# Shaping a Nanobody Interface with a Peptidylprolyl Isomerase

The target is a peptidylprolyl isomerase, an enzyme that interconverts the cis and trans forms of peptide bonds preceding proline. Its binding site combines aromatic and aliphatic side chains with polar groups from strands, helices and loops.

Target sequence: IGFEEDTIAKNRTGTQPTATSNVTVAYKGYFTNGTTFDQSDSAGISFGLNQVIKGWTEGIPHFKTGGSGILLVPSHLGYGNNAMGPIPGGSALIFDVKLISVN

Starting nanobody: QVQLQESGGGLVQSGGSLRLSCAASRNDIGFLAAGWYRQAPGNQRELVASIAGLHGTYYVDSVKGRFTISRDIAENTVYLQMNSLNPEDTAVYYCKGLFNEDDELINYWGKGTQVTVSS

The predicted pose of the binder on its target:
């Protein structure tokens, strides 16, 4: 998994989630060609990190509340060889994410 | 080792609505993706709608604008809202879910729920 984090100064006291935390995340998911396949609004969506693709389960805990960055998710940490909705099998995925809260 | 339980099927008049639910037997792992399929007698099982992640939806042309797939993350449940039903929608509807179980991506099928649309 690849990620990039750039908001350390904003989160001196921020809470860091674990792999089973419930979090609120704003995100945009797109393919390597830039085509978007999924996106939240700026308020984000709440979910358990045990209920998402492995790339998010492993990647989101690298952020603290208020942090943002990019997750680069190879297909085996995403949906694998399964074609799912707009996502072809074997797709590498890119997510712009902002961790709004750890709930 | 996930079991999927469909519900919400039944008999409805043409033009009516039904909402199908597909609940996973566990809450410690969630749907990574899901699909609704249907099979009318004498036909092959066909995809109706699918969802990947939170909002990545796909619909076959025959149901676009009438059916909506969605999920409730907290209840680990996937839904199919079916509006403007017609007799051609009559079929057994199956839920298929993709899960990450012990670092392995596994698909599970539900047992199906009957939808019957009368003219």
């Amino acid at each position: 998994i690849g990620f990039e984090e750039d908001t350390i100064a904003k989160n001196r006291t921020g809470t860091q989630p674990t792999a089973t935390s419930n979090v609120t995340v704003a995100y945009k998911g797109y393919f390597t060609n830039g085509t978007t396949f999924d996106q939240s609004d700026s308020a984000g969506i709440s979910f358990g990190l045990n209920q998402v693709i492995k790339g998010w389960t492993e990647g989101i805990p690298h952020f603290k509340t208020g942090g943002s960055g990019i997750l680069l998710v190879p297909s085996h940490l995403g949906y694998g060889n399964n074609a799912m909705g707009p996502i072809p099998g074997g797709s590498a995925l890119i997510f712009d994410v902002k961790l709004i809260s750890v709930n | 080792q996930v079991q999927l339980q469909e519900s919400g099927g039944g008999l409805v008049q043409s033009g009516g609505s039904l909402r199908l639910s597909c609940a996973a037997s566990r809450n410690d792992i969630g749907f990574l993706a899901a699909g609704w399929y249907r099979q009318a007698p004498g036909n092959q099982r066909e995809l109706v709608a699918s969802i990947a992640g939170l909002h990545g939806t796909y619909y076959v042309d025959s149901v676009k604008g009438r059916f909506t797939i969605s999920r409730d993350i907290a209840e680990n449940t996937v839904y199919l809202q079916m509006n403007s039903l017609n007799p051609e929608d009559t079929a057994v509807y199956y839920c298929k879910g993709l899960f990450n179980e012990d670092d392995e991506l596994i698909n599970y099928w539900g047992k199906g729920t009957q939808v019957t649309v009368s003219s």

Numbering runs sequentially along each chain, without an antibody scheme. Initially, the binder's first complementarity-determining region (CDR1) meets target Val52, Ile53, Tyr79 and Met84. CDR2 stretches from target Asp38 and Ile45 to Ile87, while CDR3 reaches target Lys54, Tyr79 and Asn82.

All structures and binding outcomes here are computed rather than measured. Each mutant is made from, and compared with, the best design so far, called the incumbent.

## The rim of the interface

L105I: predicted binding holds steady versus the incumbent. In CDR3, Leu105 rests against target Tyr79, and isoleucine also reaches target His76 and Gly80. Contacts elsewhere are both gained and lost, perhaps cancelling out, and the starting design stays.

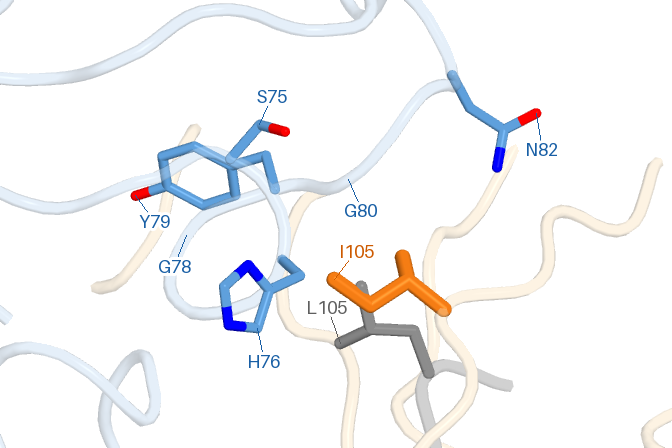
L105I beside target His76, Tyr79 and Gly80, with the old side chain gray, the new one orange and target residues blue. Each close-up shows one of several predicted models, with close polar atoms joined by dashes; some don't hold up in repeat predictions, and the text doesn't count them.

Engineered into the incumbent, G56D and Y58W greatly loosen predicted binding. In CDR2, Gly56 lies just within reach of target Phe37 and Asp38, and Tyr58 leans on target Gly85. The mutant cannot be placed reliably on the target. Repulsion between the aspartates or the bulk of tryptophan could be responsible.

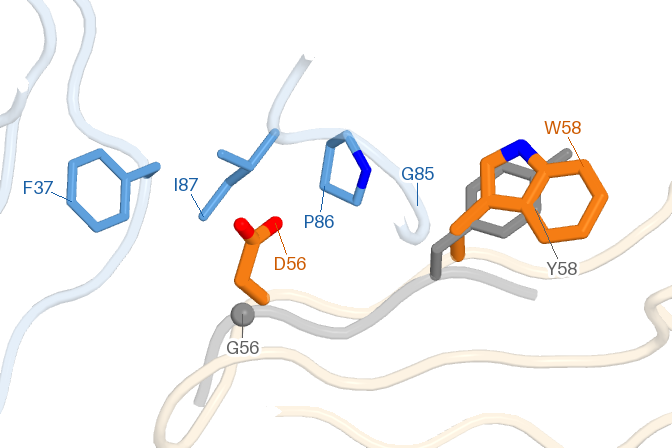
G56D and Y58W near target Phe37, Gly85 and Pro86.

I29V in the binder, compared with the incumbent, produces about equivalent predicted binding. Ile29 of CDR1 only grazes target Asn50, and the shorter valine makes no lasting contact. The missing carbon seems to matter little, and the replacement is not kept.

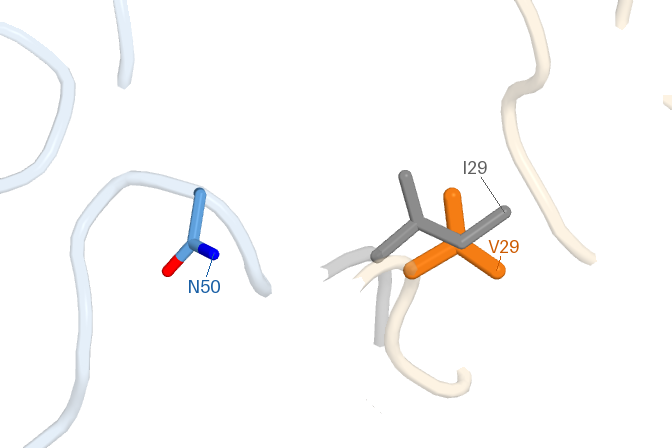
I29V near target Asn50.

S50G with N107S: modelled binding deteriorates. Ser50 of CDR2 hydrogen-bonds to the backbone of target Gly85, and Asn107 of CDR3 to target Asn82. Smaller residues could forfeit these bonds, but the mutant's placement is too uncertain to confirm that.

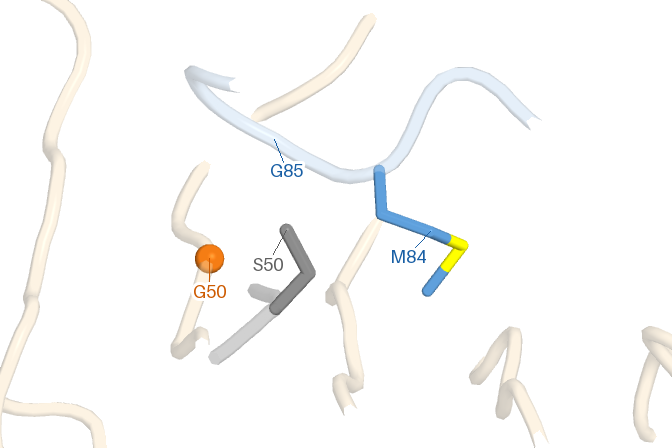
S50G beside target Met84 and Gly85.

## The hydrophobic center and neighboring strands

Introduced together, L32W and L54V are predicted to loosen binding severely. Leu32 of CDR1 nestles among target Val52, Ile53 and Tyr79, while Leu54 of CDR2 touches target Ile45. No dependable arrangement emerges for the mutant, so crowding by tryptophan and poor reach by valine remain conjectures.

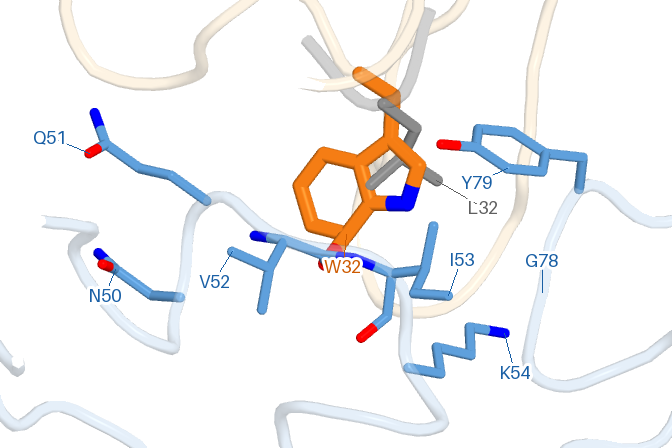
L32W among target Val52, Ile53 and Tyr79.

L54F and H55T, compared with the incumbent, produce tighter predicted binding. Binder Phe54 extends beyond target Ile45 to Tyr27, Phe47 and Val52, a hydrophobic cluster well suited to an aromatic ring. Binder Thr55 keeps histidine's backbone hydrogen bond to target Asp38 and adds bonds to that aspartate and the backbone of target Gln39. Either replacement may supply the gain, and both are carried forward.

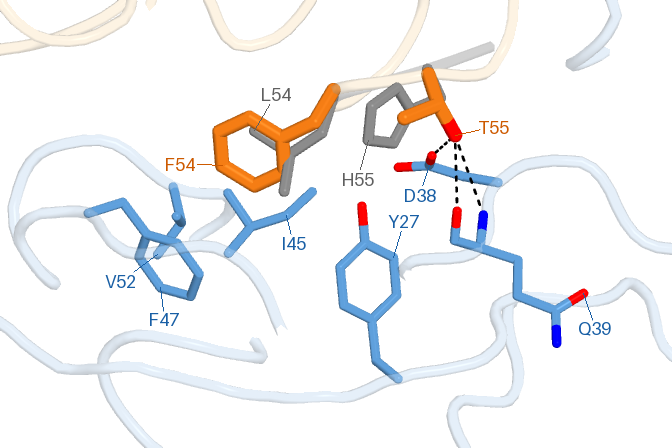
L54F and H55T with target Tyr27, Asp38, Gln39 and Phe47.

G53S: computed binding deteriorates sharply. The backbone of Gly53 in CDR2 hydrogen-bonds to target Tyr79, whereas serine only brushes its surroundings. Binder Phe54 finds new partners, but binder Leu32 loses target Ile53 and Tyr79. The loop probably needs glycine's small size or unusual backbone freedom.

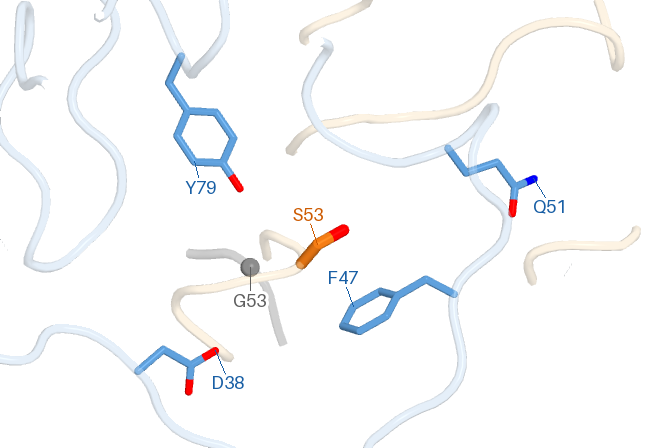
G53S near target Asp38, Phe47, Gln51 and Tyr79.

Built into the incumbent, D28H and F54L loosen predicted binding. In CDR1, histidine loses the backbone hydrogen bond that Asp28 makes to target Asn50. The return to leucine at binder position 54 gives up target Val52. This fits a benefit from the ring, although the accompanying replacement prevents a clean test.

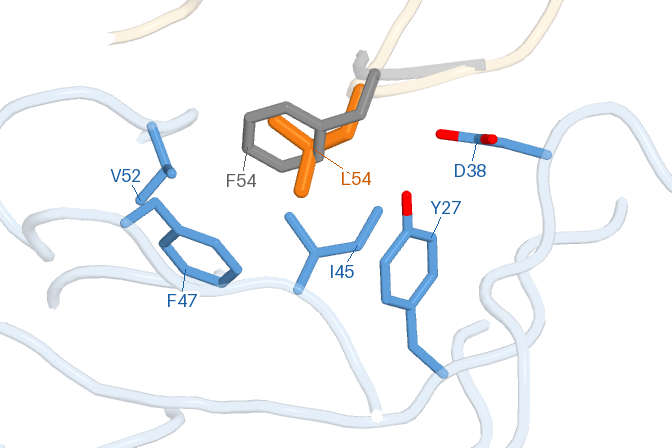
F54L among target Tyr27, Ile45, Phe47 and Val52.

F31T and T55Y in the binder yield tighter modelled binding than the incumbent. Phe31 of CDR1 scarcely meets target Gln51, and threonine there has no steady partner. Binder Tyr55 retains the backbone bond to target Asp38 but trades the other hydrogen bonds for packing against target Ser40 and Ile45. Framework Ile73 also gains contact with that isoleucine. Better burial of this strand surface is a plausible explanation, though neither replacement is tested alone. Both enter the incumbent.

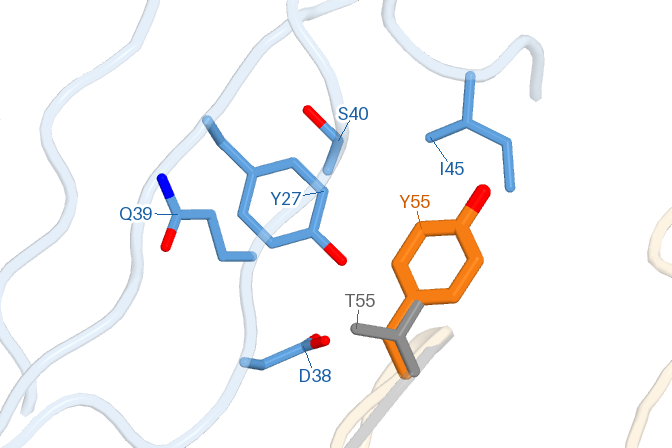
T55Y beside target Asp38, Ser40 and Ile45.

## Around target Tyr79 and the Met84 loop

S50H with D103Q: predicted binding falls below that of the incumbent. Binder Ser50 by now only skims target Gly85, while histidine bonds to that backbone and presses against target Met84. In CDR3, however, neutral glutamine removes the salt bridge between Asp103 and target Lys54, and binder Ala52 loses target Ile87. These losses may outweigh the new contacts.

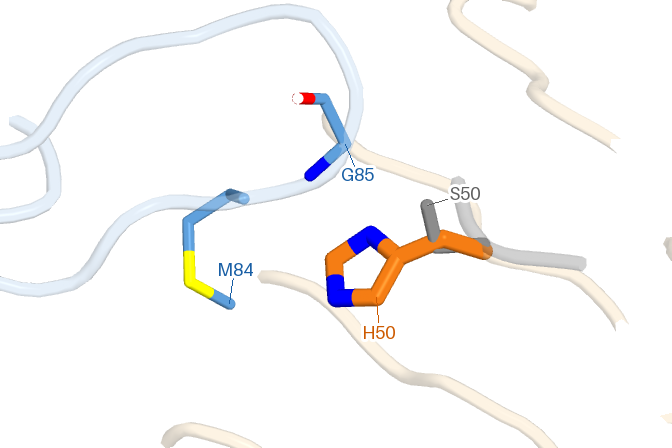
S50H beside target Met84 and Gly85.

Engineered into the incumbent, L32F drastically loosens computed binding. Phenylalanine touches target Val52, Ile53 and Tyr79 just as leucine does, yet binder Asp28, Tyr58 and Ile73 lose contacts elsewhere. The larger, rigid ring probably disturbs how the whole nanobody sits, even with its local partners unchanged.

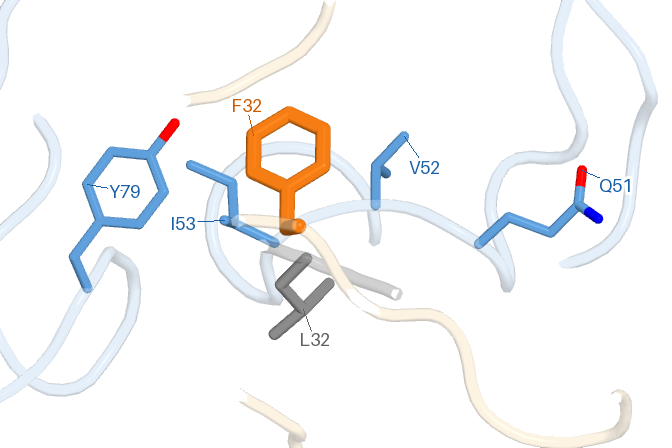
L32F among target Val52, Ile53 and Tyr79.

Y55L and G56N, set against the incumbent, produce looser predicted binding. Binder Leu55 keeps target Ile45 but loses Ser40, and binder Asn56 lies against target Asp38 and Pro86. The backbone hydrogen bonds from binder positions 54, 55 and 56 to target Asp38 all disappear, suggesting a less secure hold on this carboxylate.

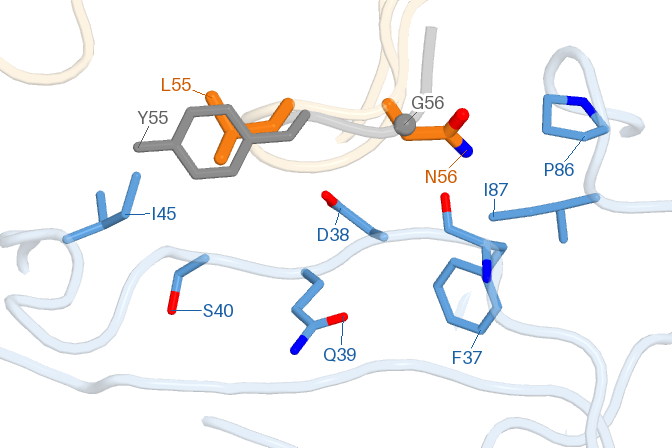
Y55L and G56N with target Asp38, Ser40, Ile45 and Pro86.

G53M with T57Y: modelled binding deteriorates greatly. Binder position 57 makes no sustained contact before or after. Binder Met53 exchanges the backbone bond to target Tyr79 for one to Tyr27 and reaches target Ile45 and Phe47. The nanobody shifts, and its Ala33 leaves target Tyr79 and Met84. As with serine, a side chain at position 53 appears to unsettle CDR1.

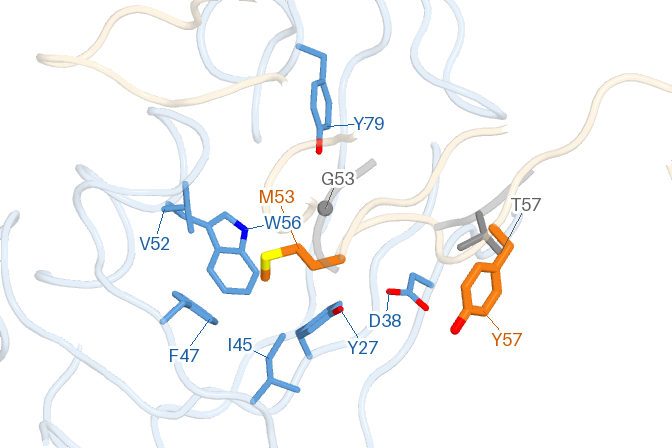
G53M and T57Y with target Tyr27, Ile45, Phe47 and Tyr79.

Placed in the incumbent, A52I and L98F are expected to weaken binding greatly. In CDR2, Ala52 touches target Ile87, and isoleucine adds target Phe37, Tyr79 and Pro86. In CDR3, phenylalanine meets target Asn82 and Met84 in place of leucine's partner, Tyr79. Binder Phe54 loses target Val52, so the added bulk may distort the fit, but the contacts do not clearly explain so large a decline.

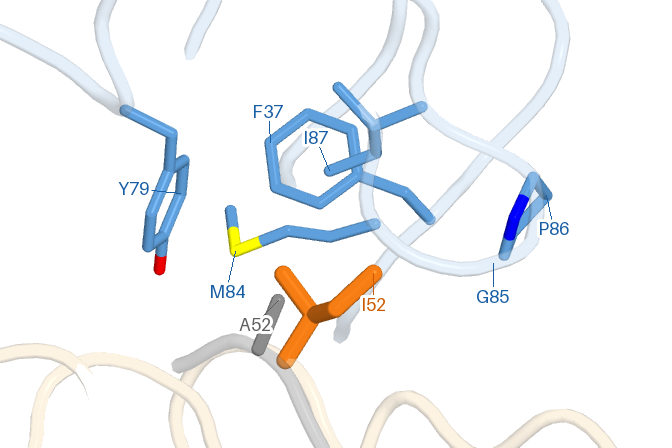
A52I among target Phe37, Tyr79, Pro86 and Ile87.

D28Y and S50E in the binder give far looser predicted binding than the incumbent. Binder Tyr28 rests on target Gln51 and sacrifices the backbone bond to Asn50. Binder Glu50 bonds to the backbone of target Gly85 but brings a charge against nonpolar Met84, where shedding water may be costly. Either change could account for the result.

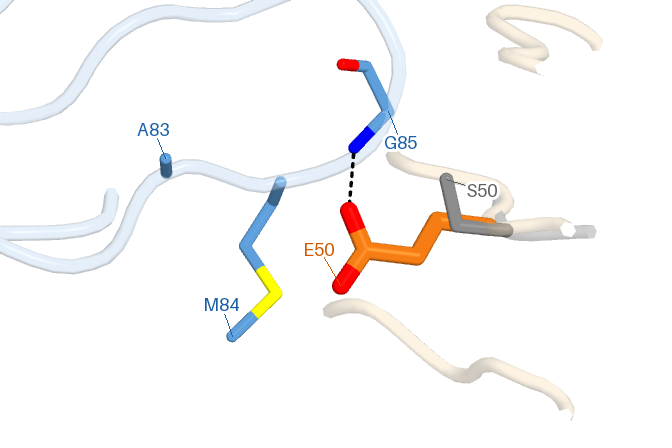
S50E beside target Ala83, Met84 and Gly85.

L32I with F54Y: computed binding worsens. Binder Ile32 keeps leucine's partners despite branching differently. Binder Tyr54 still engages target Asp38 and Ile45 but loses Tyr27, Phe47 and Val52. Its hydroxyl may suit that largely nonpolar recess poorly, although isoleucine could share the blame.

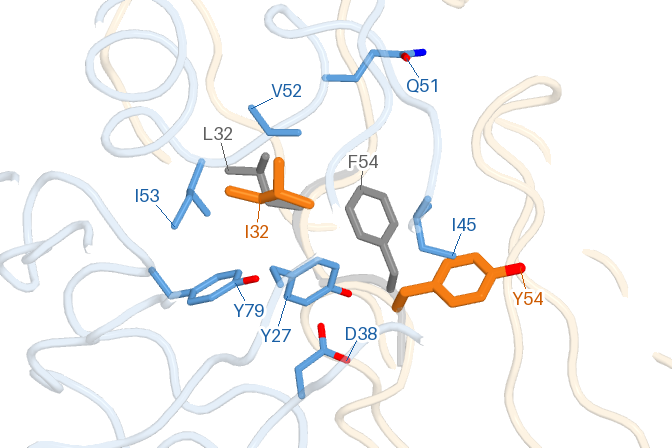
F54Y and L32I with target Tyr27, Ile45, Val52 and Tyr79.

Engineered into the incumbent, G56L roughly preserves predicted binding. Leucine settles against target Phe37, Pro86 and Ile87, while binder positions 54 and 56 lose their backbone bonds to target Asp38. Hydrophobic contact seems to compensate for lost polar contact, and the incumbent keeps glycine.

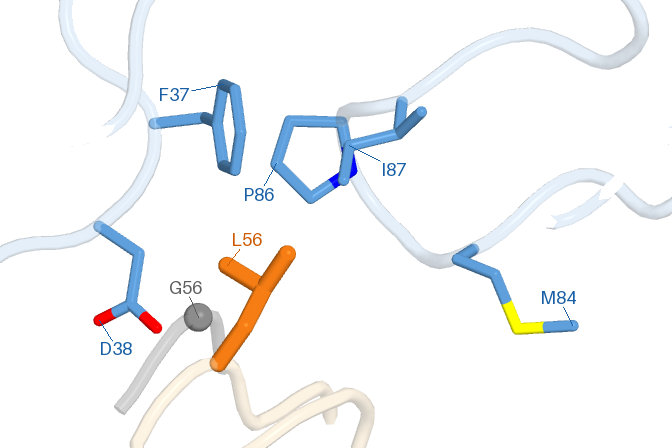
G56L near target Phe37, Asp38, Pro86 and Ile87.

A33L in the binder, compared with the incumbent, produces tighter predicted binding. This CDR1 position touches target Tyr79 and Met84 before and after, and leucine probably fills the space beside them more completely. Binder Ser50 also gains contact with target Met84, although binder Gly53 loses its bond to Tyr79. The replacement is kept.

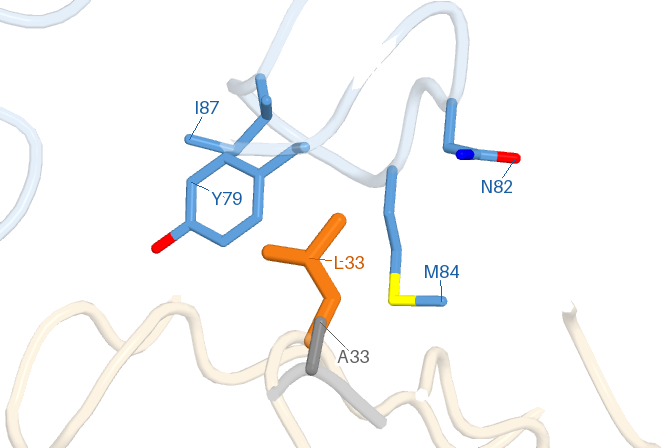
A33L beside target Tyr79 and Met84.

## The interface as a whole

The best design overall carries F31T, A33L, L54F and H55Y. It is predicted to bind far better than the starting nanobody, and its interface is modelled with confidence.

Final nanobody: QVQLQESGGGLVQSGGSLRLSCAASRNDIGTLLAGWYRQAPGNQRELVASIAGFYGTYYVDSVKGRFTISRDIAENTVYLQMNSLNPEDTAVYYCKGLFNEDDELINYWGKGTQVTVSS

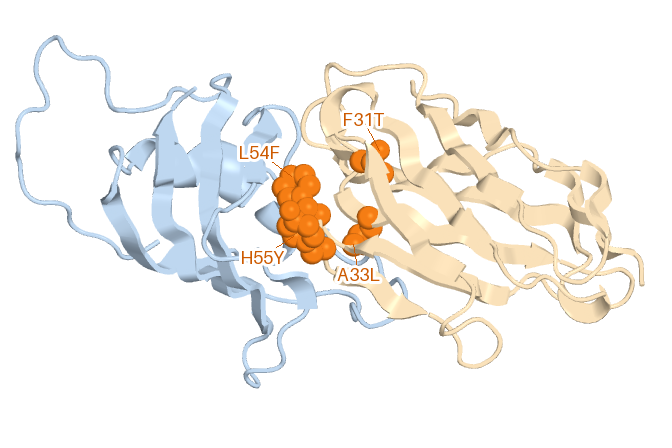
The final complex, with the target pale blue, the binder pale orange and side chains that differ from the start as orange spheres.

The predictions favor closely fitted hydrophobic side chains at the center. Binder Leu32 suits target Val52, Ile53 and Tyr79, and binder Leu33 suits target Tyr79 and Met84. In CDR2, Phe54 occupies the cluster around target Tyr27 and Phe47, while Tyr55 covers target Ser40 and Ile45, although the evidence for these rings comes from paired replacements.

The favored design also keeps its polar links: the backbone of binder residues 54 to 56 with target Asp38, the backbone hydrogen bond of binder Asp28 with target Asn50, binder Asn107 with target Asn82, and acidic binder Asp103 with target Lys54. Binder positions 29 and 105 tolerate conservative changes, and position 56 accepts leucine.

The predictions most clearly discourage an aromatic ring at binder position 32 and a side chain in place of Gly53. Paired replacements also suggest avoiding bulk at 52 and 98, a hydroxyl on the ring at 54, and negative charge at 50 or 56. Against this target, a larger side chain appears useful only where it fills available space and leaves the neighboring loops seated.